Side-chain substitutions in a minibinder against a BON domain-containing protein

The target is a BON domain-containing protein from Paludibacterium denitrificans.

Target sequence: MEAADVALAKQVKTALDQDPDLAKLNLLVTNKKGDITIDGTMTDDQQMVRTGEIAQNVPGVKNILNNMMMAK

Starting binder sequence: MPRVTEEEVVEALRTIRRIGEKKEPSDEDFENIFRIVLELAERLVSEGRKIIANVLYEQGKQLYEKFGLDKMPIVAGLLRKIKEIAFA

Folding the sequences together gives this model.
Amino acid sequence: MEAADVALAKQVKTALDQDPDLAKLNLLVTNKKGDITIDGTMTDDQQMVRTGEIAQNVPGVKNILNNMMMAK
Amino acid sequence: MPRVTEEEVVEALRTIRRIGEKKEPSDEDFENIFRIVLELAERLVSEGRKIIANVLYEQGKQLYEKFGLDKMPIVAGLLRKIKEIAFA
Repeated sequence: MEAADVALAKQVKTALDQDPDLAKLNLLVTNKKGDITIDGTMTDDQQMVRTGEIAQNVPGVKNILNNMMMAK
Repeated sequence: MPRVTEEEVVEALRTIRRIGEKKEPSDEDFENIFRIVLELAERLVSEGRKIIANVLYEQGKQLYEKFGLDKMPIVAGLLRKIKEIAFA
């Protein structure tokens, strides 16, 4: 795993954590050459949309695979 | 044309979820939601918001796989076009 891949994943995670509603979800962010994968649970589909909005603004993100699942 | 609102995207996701919770969704349920997702994806990409189109595609794909919608040619064509647009 290249250092740049780790750095971008951390940058996305940091950006998500600045939103208090998303920070509490403790989302897992991984990256492979700009293809971001997000794993975790959510309580509202608005959180999924907001996650995408935030990731959109991080330089270097090419695509997102959003695997967030609705908590029971 | 006005930009796609957060509310429009959230409602599409909620509709995908509601259809996915049905025991036997109708063919019309599937055709309607995939047409909505395609329209939103086209607008989002034209606005430079490809990442949001990625989100819609993945949720549509999960619905597609859950109900084996490859047997519906119209829906299969819609999903393929959504993928082309969202990952262009």

All structures and changes in binding described here are computed predictions, not measurements.

1. With tyrosine in place of Arg49 and histidine in place of Phe87, the binder ranks far worse than its parent, the starting design. Arg49, in a loop, forms a salt bridge with target Glu53, while Phe87, in helix 4, rests against target Asn63. The variant cannot be placed reliably, but tyrosine's lack of positive charge is a plausible cause.

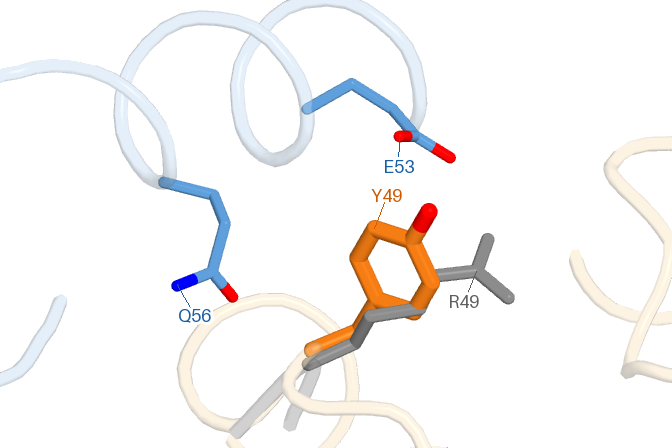
Tyrosine (orange) in place of Arg49 (gray), overlaid on the parent's pose beside target Glu53 and Gln56 (blue). These views use one predicted model apiece and draw its polar contacts as dashes; the text counts only contacts that most of the models share.

2. Leucine in place of Ile51 and glutamate in place of Ile52 are predicted to be very harmful. In the parent's helix 3, Ile51 nestles among target Gly52, Gln56, Val61, Asn63 and Ile64, and Ile52 covers target Gly52 and Glu53. No dependable binding arrangement emerges; leucine may fit poorly, or glutamate may repel Glu53.

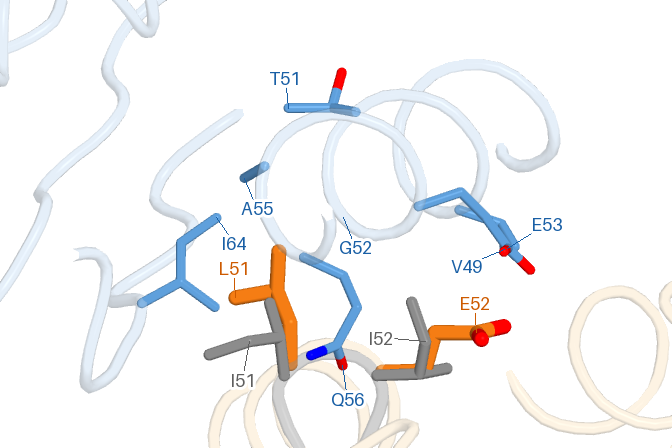
Leucine and glutamate in place of Ile51 and Ile52, overlaid on the parent's pose near target Gly52, Glu53 and Ile64.

3. Valine in place of Lys50 and asparagine in place of Ile51 come out far behind in the prediction. The parent's Lys50, in helix 3, hydrogen-bonds to target Gln56, Asn63 and the Lys62 backbone. The variant's placement is uncertain, but valine's side chain cannot hydrogen-bond, and polar asparagine probably replaces isoleucine's packing poorly.

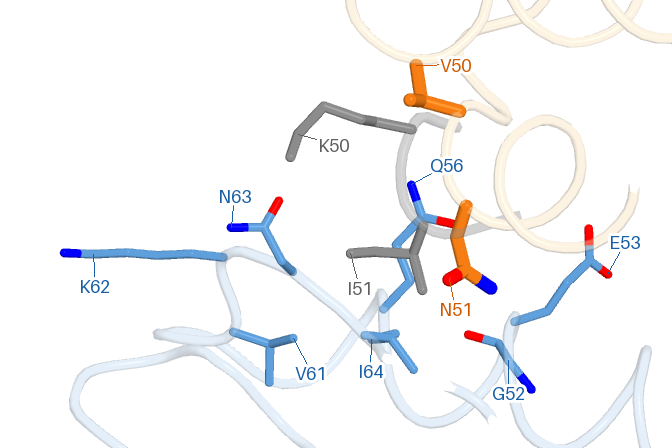
Valine and asparagine in place of Lys50 and Ile51, near target Gln56, Lys62 and Asn63.

4. Asparagine in place of Arg49, with lysine in place of Gln59, is far inferior by the score. The parent's Gln59, in helix 3, touches target Met48 and hydrogen-bonds to the target's Asn66 backbone. Without a credible modelled complex, both the missing arginine and a new charge beside methionine remain suspects.

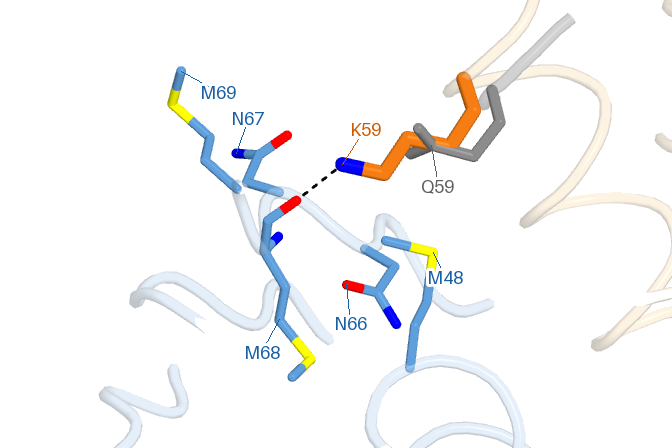
Lysine in place of Gln59, near target Met48 and Asn66.

5. Lysine in place of Glu6 and glycine in place of Gln59 are predicted to be severely damaging. Glu6, in helix 1, hydrogen-bonds to target Gln46 and pairs with target Arg50; lysine merely leans on target Glu53, and glycine makes no lasting contact. Binder Glu58 and Gln62 gain contacts, but Arg49 loses its salt bridge and Lys50 its bond to target Gln56, suggesting that the binder shifts.

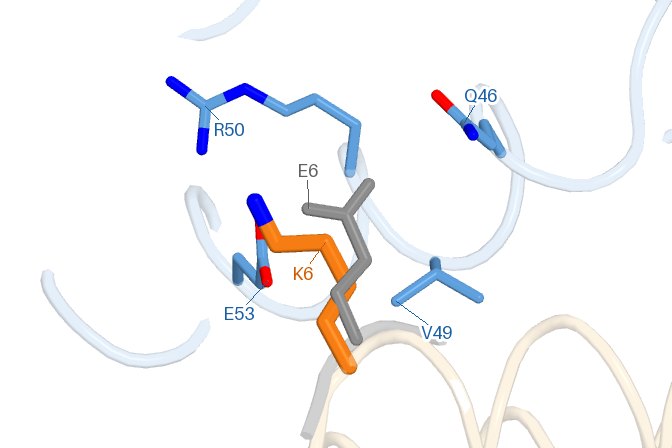
Lysine in place of Glu6, near target Gln46, Arg50 and Glu53.

6. A variant with asparagine in place of Gly48 and tyrosine in place of Ile51 ranks far worse. The parent's loop glycine only grazes target Gln56, whereas Ile51 is closely surrounded. Tyrosine may be too bulky there, although no trustworthy complex is available to show it.

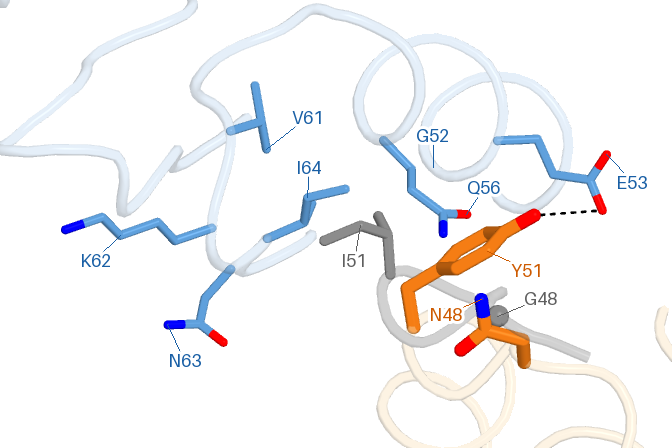
Asparagine and tyrosine in place of Gly48 and Ile51, near target Gly52, Gln56 and Ile64.

7. Glutamine in place of Lys50 and threonine in place of Glu58 come out far behind in the prediction. Threonine keeps glutamate's contact with target Leu65, but glutamine retains none of lysine's hydrogen bonds. Binder Ile51 also loses its backbone bond to target Gln56 and its contact with target Val61, so the trouble seems to lie around binder position 50.

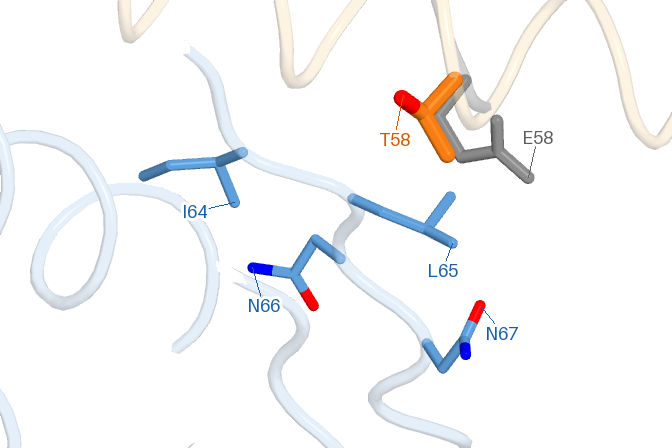
Threonine in place of Glu58, near target Leu65 and Asn66.

8. Valine in place of Ile52, with glutamine in place of Asn54, is superior by the score. Valine still touches target Glu53 but leaves Gly52. Glutamine keeps the hydrogen bond to the target's Ile64 backbone, gives up packing on that residue, and gains a bond to target Asn63 as binder Lys50 loses its own. Its longer reach may suit this strand, though neither substitution is tested alone. This variant becomes the parent.

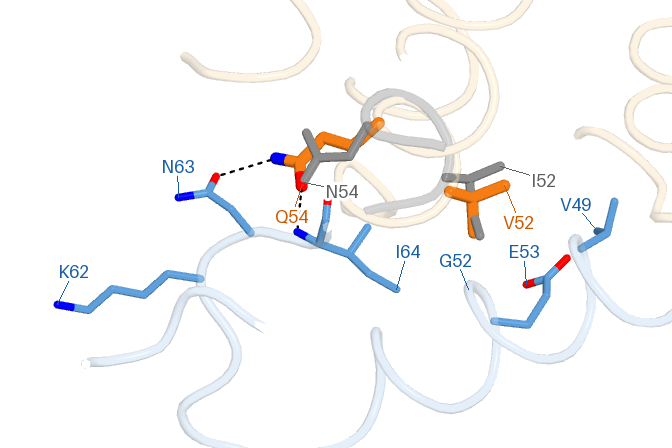
Valine and glutamine in place of Ile52 and Asn54, near target Glu53, Asn63 and Ile64.

9. Valine in place of Leu13 and asparagine in place of Arg49 are predicted to be very harmful. In this parent, Leu13 of helix 1 spans target Asp45, Met48 and Val49; the shorter valine reaches only Asp45. Asparagine forfeits the salt bridge to target Glu53, which now lies near the like charge of binder Glu6. Packing and electrostatics probably both suffer.

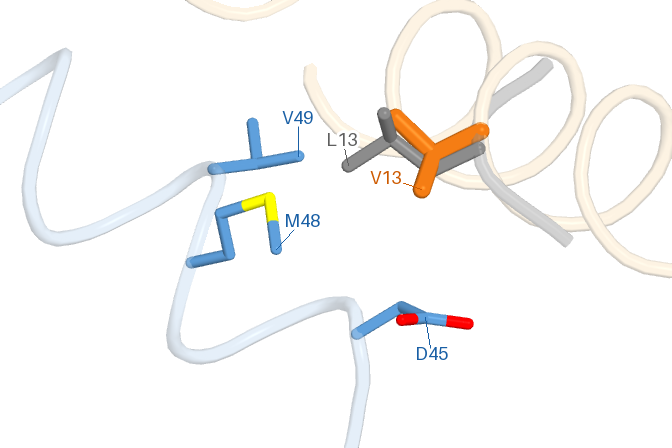
Valine in place of Leu13, near target Asp45, Met48 and Val49.

10. With lysine in place of Leu13 and asparagine in place of Arg17, the design is far inferior by the score. The parent's Arg17, in helix 1, pairs with target Asp45 and lies against target Met70. The variant finds no convincing position, perhaps because it removes that pairing and puts a charge on a largely nonpolar patch.

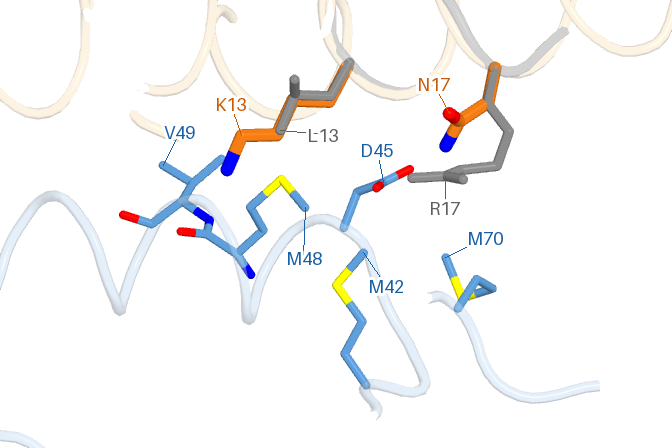
Lysine and asparagine in place of Leu13 and Arg17, overlaid on the parent's pose near target Asp45, Met48 and Met70.

11. Aspartate in place of Val9 and tyrosine in place of Ile51 rank far worse. The parent's Val9 meets target Val49, a hydrophobic contact ill suited to a carboxylate. As in step 6, a tyrosine-bearing variant cannot be placed reliably, but again a second substitution clouds the cause.

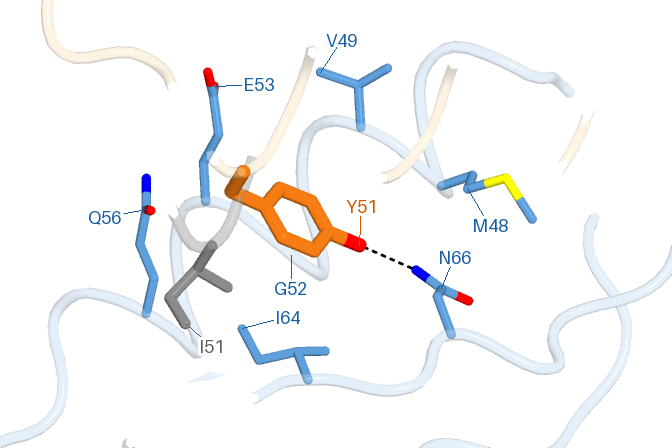
Tyrosine in place of Ile51, near target Gly52, Gln56 and Ile64.

12. Asparagine in place of Glu58 and alanine in place of Gly60 come out ahead in the prediction. Asparagine preserves the contact with target Leu65 and adds a hydrogen bond to the target's Asn66 backbone, a natural partner for an amide. Binder position 60 has no steady target contact before or after, though alanine may stabilize helix 3. Both substitutions pass into the new parent.

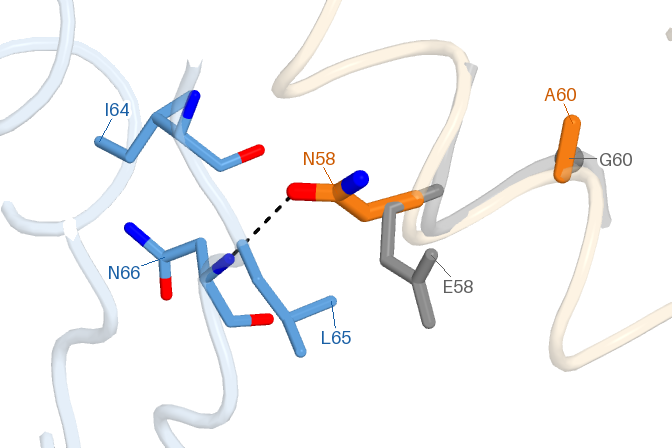
Asparagine and alanine in place of Glu58 and Gly60, with target Ile64, Leu65 and Asn66.

13. Methionine in place of Arg17 and asparagine in place of Arg49 are predicted to be severely damaging. Neither neutral residue can reproduce the parent's salt bridges to target Asp45 and Glu53. That loss is a likely explanation, although the variant's own contacts are too uncertain to read.

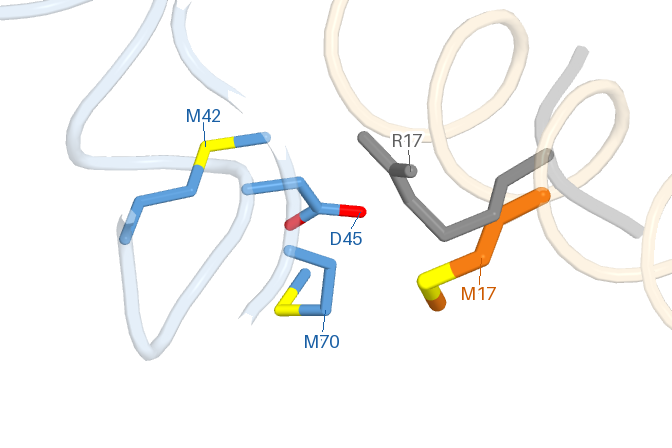
Methionine in place of Arg17, near target Asp45 and Met70.

14. Glutamine in place of Arg17, with methionine in place of Gln59, ranks far worse. Methionine keeps the contact with target Met48, whereas the new glutamine only brushes target Asp45 and Met70. The contacts thus point toward the loss of arginine's charge and reach.

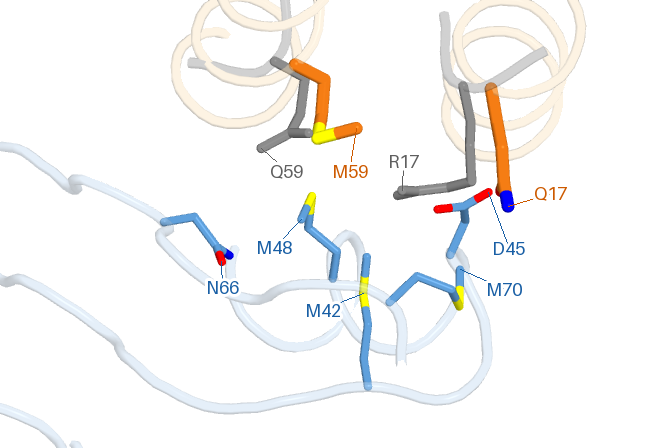
Glutamine and methionine in place of Arg17 and Gln59, near target Asp45, Met48 and Met70.

15. Glutamine in place of Glu6 and isoleucine in place of Leu13 make the binder inferior by the score. Glutamine loses the salt bridge to target Arg50 and the hydrogen bond to target Gln46. Isoleucine holds target Asp45 and Met48 but misses Val49. Preserving side-chain size may explain why the setback is milder than in steps 5 and 9.

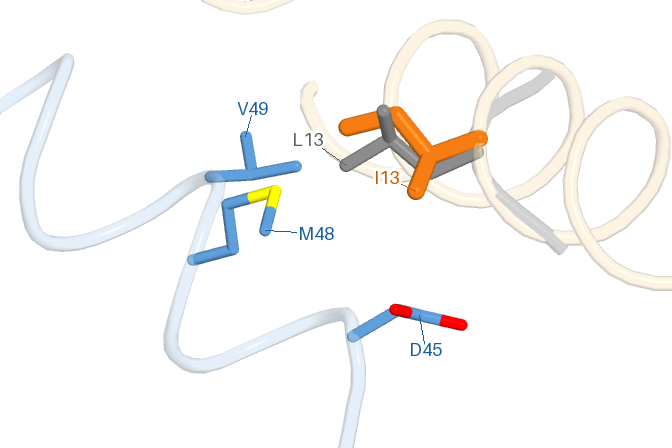
Isoleucine in place of Leu13, near target Asp45, Met48 and Val49.

16. Alanine in place of Val10 and leucine in place of Lys50 are predicted to be harmful. Alanine keeps target Gln46 but loses Val49; leucine retains the backbone bond to target Gln56 but not the bond to Lys62. Helix 1 appears to settle differently, since binder Leu13 also leaves target Val49 and binder Glu6 moves from target Gln46 toward Val49 and the like-charged Glu53.

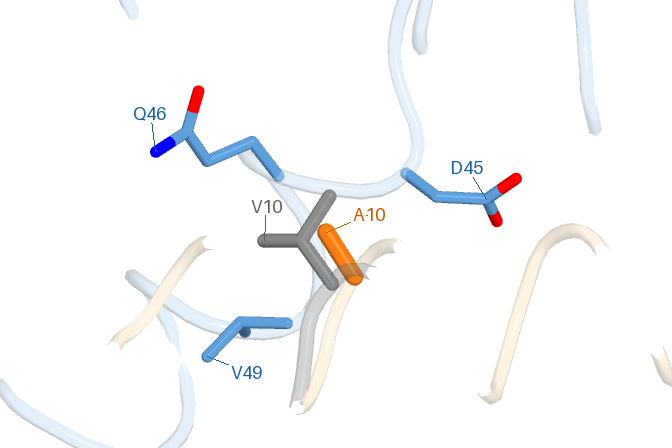
Alanine in place of Val10, near target Gln46 and Val49.

17. With phenylalanine in place of Arg17 and asparagine in place of Phe87, the variant comes out far behind in the prediction. The new ring lies against target Asp45 and Met48, without arginine's salt bridge or its contact with target Met70. Asparagine scarcely reaches target Asn63. Binder Arg14 picks up a salt bridge to Asp45, apparently too little compensation.

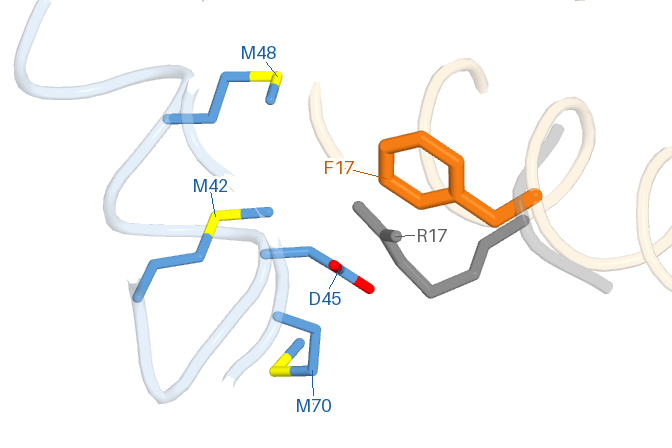
Phenylalanine in place of Arg17, near target Asp45, Met48 and Met70.

The best design is that of step 12, which carries Val52, Gln54, Asn58 and Ala60. It ranks far better than the start, and its interface is predicted with confidence.

Final binder sequence: MPRVTEEEVVEALRTIRRIGEKKEPSDEDFENIFRIVLELAERLVSEGRKIVAQVLYNQAKQLYEKFGLDKMPIVAGLLRKIKEIAFA

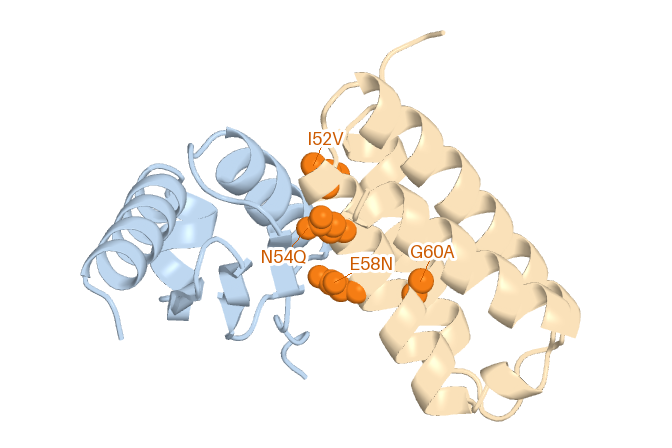
The final complex, with the target pale blue, the binder pale orange and side chains that differ from the start as orange spheres.

The predictions favor a hydrophobic center bordered by complementary charges. Binder Val9, Val10, Leu13 and Val55 cover the patch around target Met48 and Val49, while binder Ile51 fits between the target's helix and strand. Around them, binder Glu6, Arg14, Arg17 and Arg49 pair with target Arg50, Asp44, Asp45 and Glu53, respectively.

Along target residues 62 to 66, the predictions favor side chains that hydrogen-bond to the backbone: lysine at binder position 50, glutamine at 54 and asparagine at 58, with Phe87 resting on target Asn63. They disfavor removing the paired charges, shortening the aliphatic residues of helix 1 or making them charged, and changing the shape or polarity of Ile51. Because the substitutions all come in pairs, each preference at a single position remains an inference.